Researcher: The target is the PTS system mannose-specific EIIAB component from Eubacteriales: MARTIILATHGHLGEAVREACELVMGKQEDVDVMSIVAGVGADDIYHFFCDKIREAMEKSNALPLVLVDILGGSAYGQAVRMLKDYDISVITGLNLPMLIEVLMMRGELSYSELSDLACEVGKTGVTRMDRALLAAE

The starting nanobody is: QVQLQESGGGLVQAGGSLRLSCAASAAISNMFSVGWYRQAPGKERAAAAAAYRSGYTVAADSVKGRFTISRDNAKNTVYLQMNSLKPEDTAVYYCAALYYNEELQLYWGQGTQVTVSS

Here is the predicted structure of the unmutated complex.
């Protein structure tokens, strides 16, 4: 039983990142996505988290890892509300390197280590290349 | 494309040590990540350890403190140092890597058998 990963983002970003991961890794189960589009309010997001965290706990007896798009956004805010009931980690700045490595390692790492990995790889997966840096190689 | 070749497996008594090597056909400094995975008889392949571009490393809870992953960029080789081996560590060990090449793709080696006798 794999630990559930919950993605919540503005627009369809989470779905797109999941799709991109699946091109590399094949079909991934236990990855739930909330897409915040027109008509989706704070209560909708809150109830999504309530439902999906409860489902994840019932299915795998393990806390889900929550990945959201941006610090301080609506997904972040509703995810943080869940901390009163569940000691989850909420990781911001969802990107493709972050999700790939979380999915590759979620079966073997502790929750705390998986959370740390998500943060580390999400940051180090962002780099810069320009003419000056290329020429210095 | 990228080829990975494992070596260093074998038969060892419980408590012993082995060092696995994974030779890569492309520069490992360009890897996004590289890891060692293992598949015991009748089980799914599972991650044992991984290393990232930043130097950050992780190991599965079942092998933490006993297994250490490292890289030698000059030799294009990734290592898994396995200490205090137990019979439950018996598995085929695979090297796997993500490269930045034309397609973000996970490359696998052919595997090397590690057998730990009691």
């Amino acid at each position: 039983m794999a630990r559930t990963i919950i993605l919540a983002t503005h627009g369809h970003l989470g779905e797109a990142v999941r799709e991109a991961c699946e091109l590399v890794m094949g079909k991934q189960e236990d990855v739930d996505v909330m897409s915040i589009v027109a008509g989706v309010g704070a209560d909708d997001i809150y109830h999504f988290f309530c439902d999906k965290i409860r489902e994840a706990m019932e299915k795998s007896n393990a806390l889900p890892l929550v990945l959201v798009d941006i610090l301080g956004g609506s997904a972040y805010g509703q995810a943080v509300r869940m901390l009163k009931d569940y000691d989850i980690s909420v990781i911001t700045g969802l990107n493709l390197p972050m999700l790939i490595e979380v999915l590759m390692m979620r079966g073997e790492l502790s929750y705390s280590e998986l959370s740390d990995l998500a943060c580390e790889v999400g940051k180090t997966g962002v780099t810069r290349m320009d003419r000056a840096l290329l020429a210095a190689e | 494309q990228v080829q990975l070749q494992e070596s260093g497996g074998g038969l060892v008594q419980a408590g012993g040590s082995l060092r696995l090597s994974c030779a890569a056909s492309a520069a490992i400094s360009n890897m996004f990540s590289v890891g060692w995975y293992r598949q015991a008889p009748g089980k799914e392949r599972a991650a044992a350890a991984a290393a990232y571009r930043s130097g950050y490393t992780v190991a599965a809870d079942s092998v933490k403190g006993r297994f250490t992953i490292s890289r030698d960029n000059a030799k294009n080789t990734v290592y898994l140092q396995m200490n205090s081996l137990k019979p439950e560590d018996t598995a085929v060990y695979y090297c796997a890597a993500l490269y930045y090449n034309e397609e973000l793709q996970l490359y696998w080696g052919q595997g090397t058998q590690v057998t730990v006798s009691s």

Modeller: All structures and binding outcomes here are computed predictions, not measurements.

Researcher: Before I order Y52G with Y56W, does the pair hurt binding?

Modeller: Yes, predicted binding suffers greatly. Binder Y52 hydrogen-bonds to target E101 and rests against L117 and V121, while binder Y56 covers target L117 and E120. The variant cannot be placed reliably. Losing Y52's ring and hydroxyl is a plausible cause, though the bulkier tryptophan may contribute.

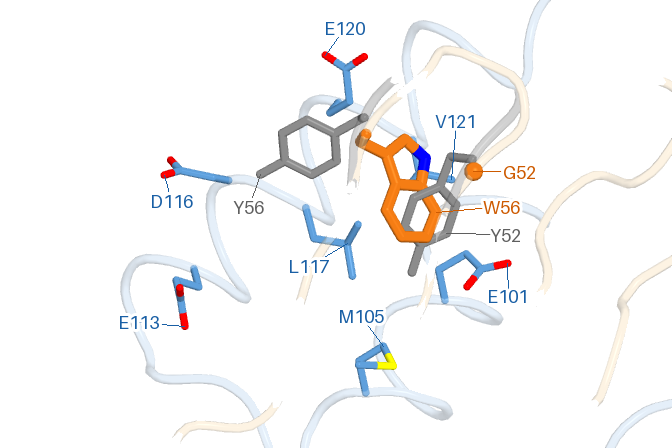
Y52G and Y56W near target E101, L117, E120 and V121, with old side chains gray, new ones orange and target residues blue. The close-ups each come from a single predicted structure, whose polar contacts are dashed; a bond that most other predictions lack is treated as absent in the text.

Researcher: Is the R53K, Y56E variant predicted to bind more strongly?

Modeller: No, far more weakly. Binder R53 only grazes target T124 and T127, whereas Y56E puts an acid where a ring meets target L117 and E120. Repulsion is possible, but there is no dependable pose to check.

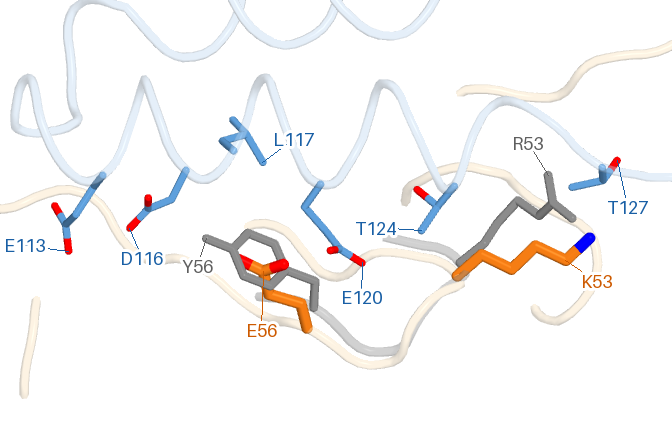
R53K and Y56E near target L117, E120, T124 and T127.

Researcher: Does F32Y with L104R favour binding or disfavour it?

Modeller: It strongly disfavours predicted binding. Binder F32 sits against target P97, E101 and V121, and binder L104 against target V24. Both replacements add polarity at largely nonpolar contacts, which may explain why no convincing complex emerges.

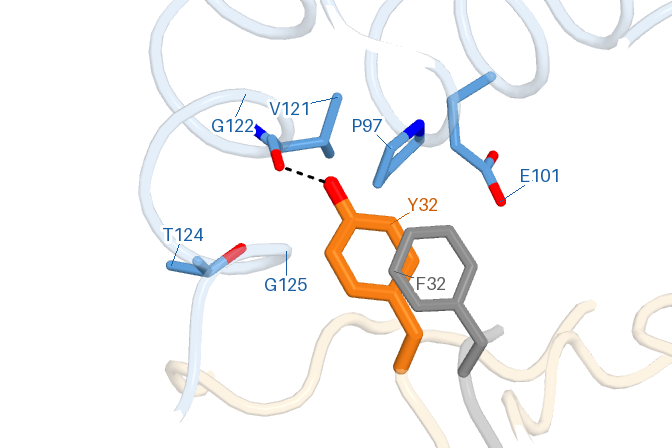
F32Y near target P97, E101 and V121.

Researcher: Would combining N30T, R53I, Y99D and N101R hurt binding?

Modeller: No, it is predicted to help, and this becomes the reference. Binder I53 grazes target T124, losing arginine's light touch on T127, and the other three positions make no steady contact before or after. Binder F32 gains contact with target T124, but no single replacement can take the credit.

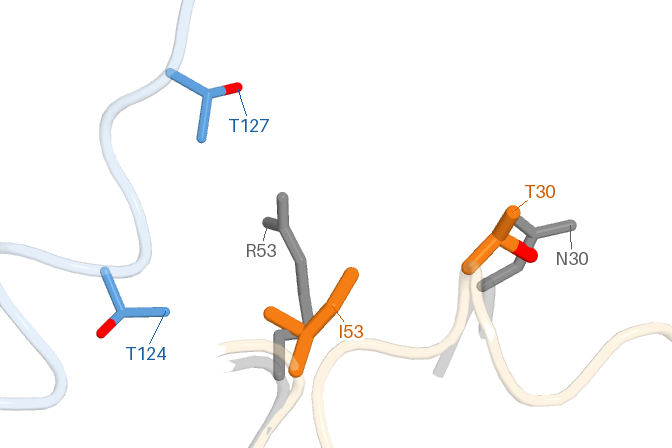
R53I and N30T, with target T124 and T127.

Researcher: Is the F32M, S54D, L104M, L106I variant predicted to bind more strongly?

Modeller: No, more weakly than the reference. Binder F32 spans target P97, E101, V121, T124 and G125, of which methionine keeps only V121. Binder D54 still meets target T124, but brings negative charge near E120. That repulsion may outweigh the contacts gained by L104M with target L96 and by L106I with target V24.

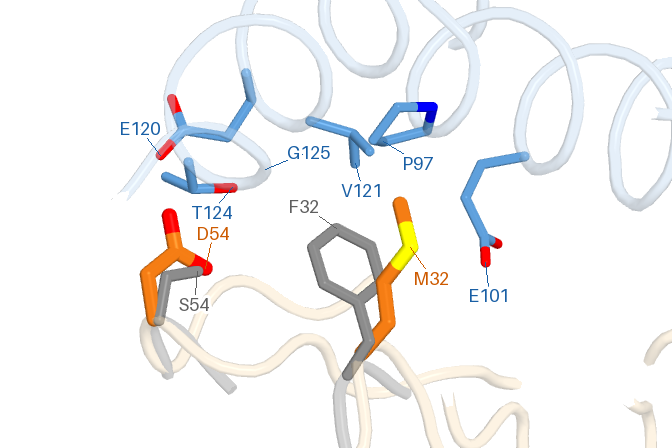
F32M and S54D near target P97, E120, V121 and T124.

Researcher: Does Y100M favour binding or disfavour it?

Modeller: Neither, the prediction suggests, so the reference stays. Methionine keeps tyrosine's contact with target P97 and gives up target I100, so the ring seems dispensable.

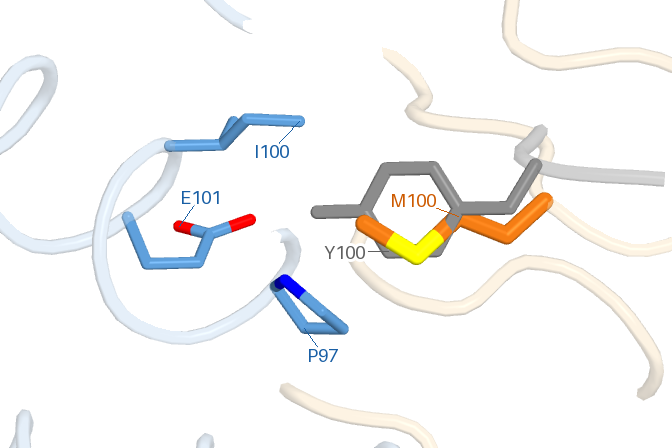
Y100M beside target P97 and I100.

Researcher: Before F32N goes on the order sheet, does it hurt binding?

Modeller: No, it is predicted to be essentially neutral, and is not kept. Asparagine holds none of phenylalanine's contacts, and binder Y52 loses its hydrogen bond to target E101. The contacts don't explain why this costs so little.

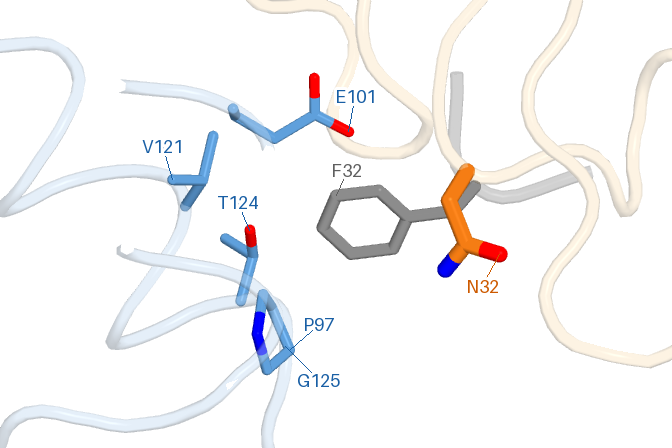
F32N near target P97, E101, V121 and T124.

Researcher: Is F32Y with Y52L predicted to bind more strongly?

Modeller: No, far more weakly, with no reliable placement. Both original rings lie against target E101 and V121. An added hydroxyl at binder position 32 might crowd that patch, or leucine might fill Y52's space poorly.

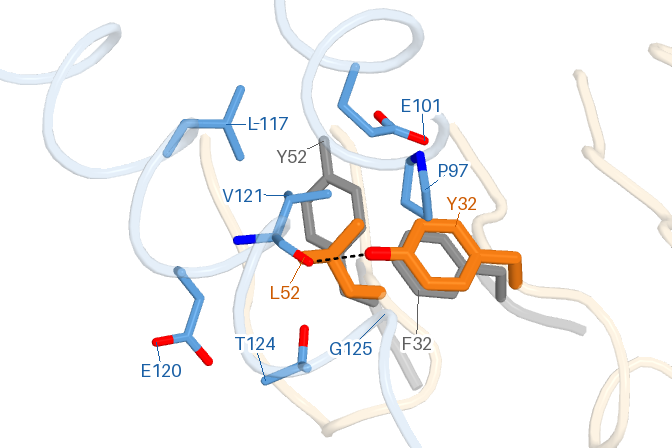
F32Y and Y52L near target P97, E101, L117 and V121.

Researcher: Does E102R favour binding or disfavour it?

Modeller: It favours predicted binding and joins the reference. Neither side chain at this CDR3 position touches the target steadily. Swapping negative charge for positive may suit the glutamate-rich site from a distance, but that is only an inference.

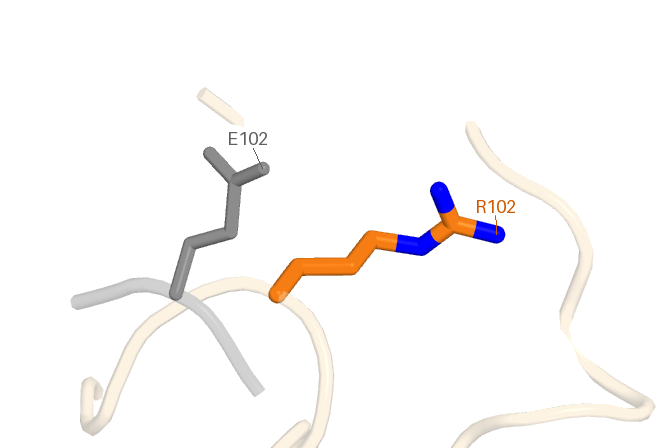
E102R, with no target residue close enough to draw.

Researcher: Would adding A50S and Y100M together hurt binding?

Modeller: No, predicted binding improves, and both are carried forward. In CDR2, serine settles against target M105, where the reference's alanine has no steady contact. Binder M100 again keeps target P97 and loses I100. Y100M alone is neutral in the earlier background, which points to serine or the combination.

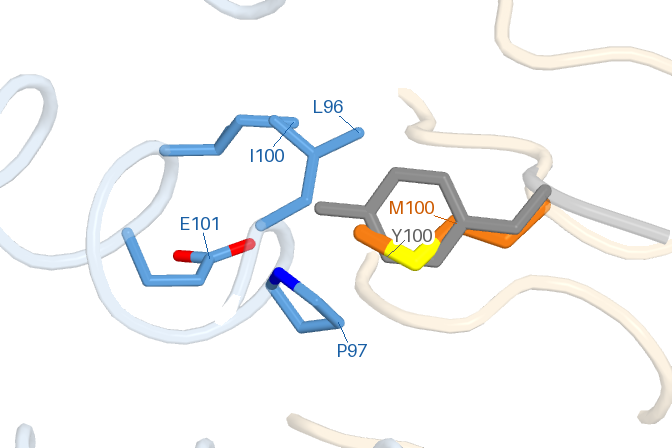
Y100M near target L96, P97 and I100.

Researcher: Is the F32Y, S54D, L98I, L106W variant predicted to bind more strongly?

Modeller: No, much more weakly, and its pose is uncertain. Binder S54 hydrogen-bonds to target E120, which aspartate could repel. Binder L98 brushes target I100 and E101, and binder L106 meets target M104, so reshaping either could spoil the fit. F32Y, beside target P97 and V121, again accompanies a large loss, but is not isolated.

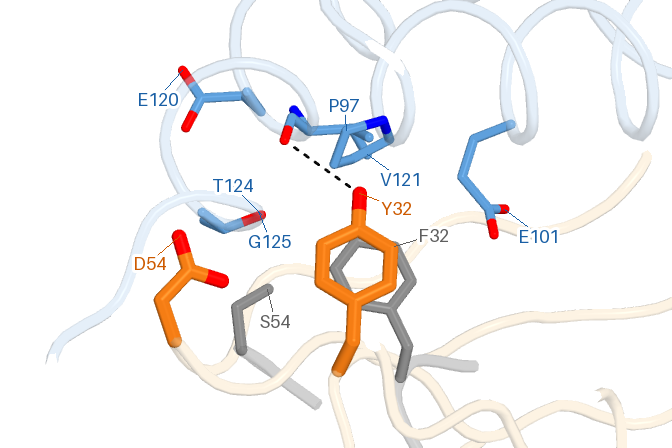
F32Y and S54D near target P97, E101, E120 and V121.

Researcher: Do I28V, S50A, S54N and R102P together favour binding or disfavour it?

Modeller: They strongly disfavour it in the prediction. S54N trades a hydrogen bond to target E120 for one to T124, S50A loosens contact with target M105, and binder F32 loses target E101. Binder positions 28 and 102 still make no steady contact, though removing the helpful arginine probably adds to the cost.

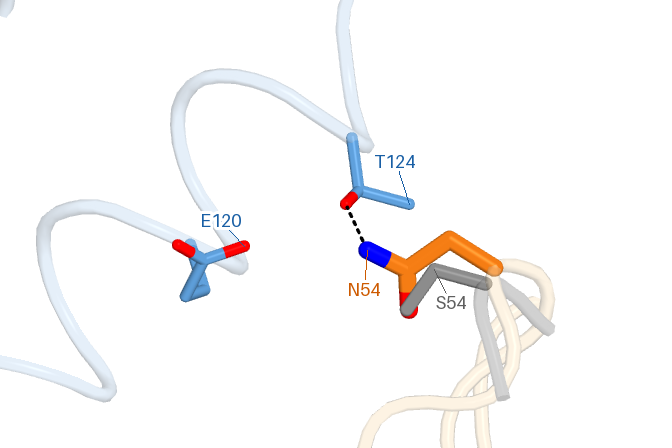
S54N beside target E120 and T124.

Researcher: Before I order Y52M, I53Y, Y56Q and L98V together, do they hurt binding?

Modeller: Yes, predicted binding falls sharply, leaving no trustworthy pose. Binder I53 and L98 touch the target only lightly, while the two tyrosines cover target E101, L117, E120 and V121. Losing both rings is a likely cause, though this trial cannot separate the replacements.

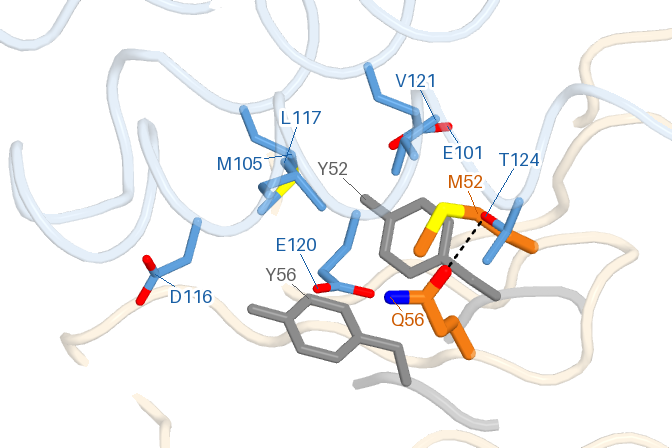
Y52M and Y56Q near target E101, L117, E120 and V121.

Researcher: Is S50A with M100F predicted to bind more strongly?

Modeller: No, more weakly. Phenylalanine keeps target P97 and adds I100, but alanine loses serine's contact with target M105. This fits a useful role for binder S50 without proving it.

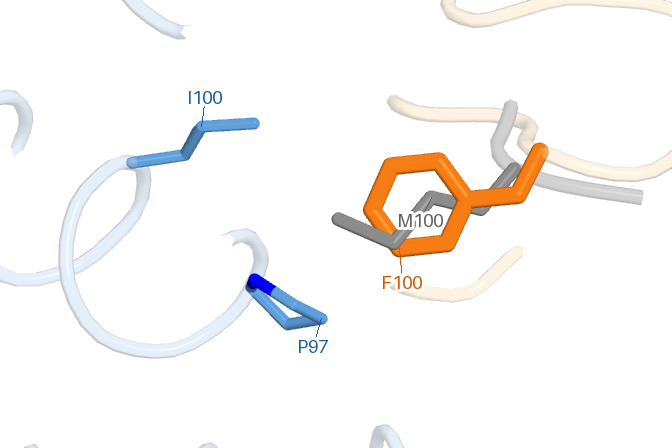
M100F beside target P97 and I100.

Researcher: Does L98S favour binding or disfavour it?

Modeller: It strongly disfavours predicted binding. Leucine only brushes target I100 and E101, and serine makes no steady contact. Yet the damage spreads: binder F32 loses target P97, binder S33 its hydrogen bond to target E101, and binder Y37 its contact with target M104. Leucine's nonpolar bulk probably supports the surrounding binding surface.

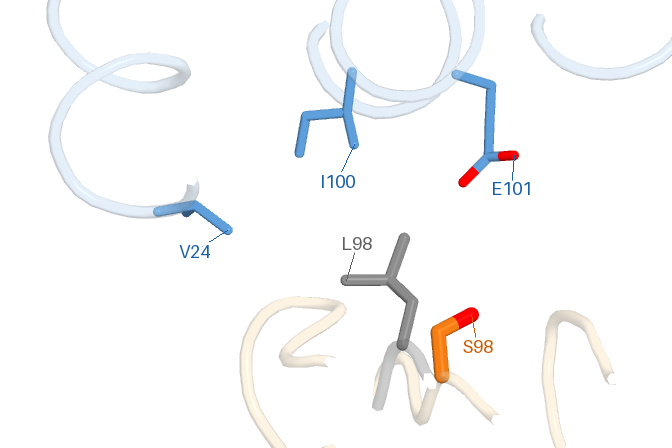
L98S near target V24, I100 and E101.

Researcher: Would Y52R, Y56R, V58G and L98I together hurt binding?

Modeller: Yes, predicted binding suffers badly, with no dependable complex. Arginines might complement target E101 and E120, but they replace rings lying on nonpolar L117. Glycine removes the side chain touching target L109, and isoleucine reshapes the sensitive binder position 98. Charge apparently cannot make up for the disturbed packing.

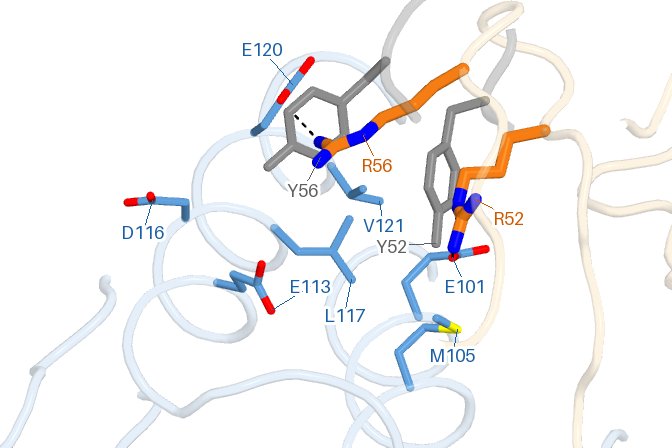
Y52R and Y56R near target E101, L117 and E120.

Researcher: Which design comes out best?

Modeller: The one carrying N30T, A50S, R53I, Y99D, Y100M, N101R and E102R. It is predicted to bind far better than the start, with moderate confidence in its interface: QVQLQESGGGLVQAGGSLRLSCAASAAISTMFSVGWYRQAPGKERAAAASAYISGYTVAADSVKGRFTISRDNAKNTVYLQMNSLKPEDTAVYYCAALDMRRELQLYWGQGTQVTVSS

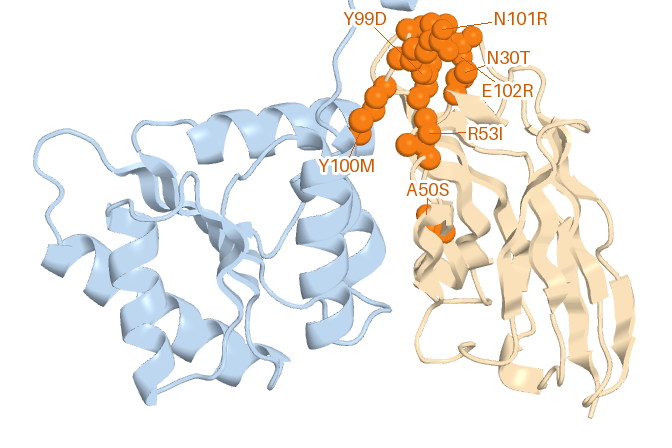
The final complex, with the target pale blue, the binder pale orange and side chains that differ from the start as orange spheres.

Researcher: What does this target want from a binder?

Modeller: The predictions favour nonpolar packing on its helices, with polar partners for its glutamates. That means keeping aromatic Y52 and Y56 over target L117, and small hydroxyl side chains at binder 33 and 54 for target E101 and E120. They also favour binder S50 against target M105, a supporting leucine at binder 98, and arginine over glutamate at binder 102.

Around these, binder L104 covers target V24, L96 and I100, binder Y37 and L106 meet target M104, and binder V58 meets target L109. In the framework, D61 makes a backbone hydrogen bond with target E108 and K64 a salt bridge with target E113, though neither is tested.

Binder position 100 accepts tyrosine or methionine, and 32 tolerates asparagine despite phenylalanine's broad contacts. The predictions argue against L98S and, on the evidence of combined replacements only, against F32Y, acids at binder 54 or 56, and removing the CDR2 tyrosines.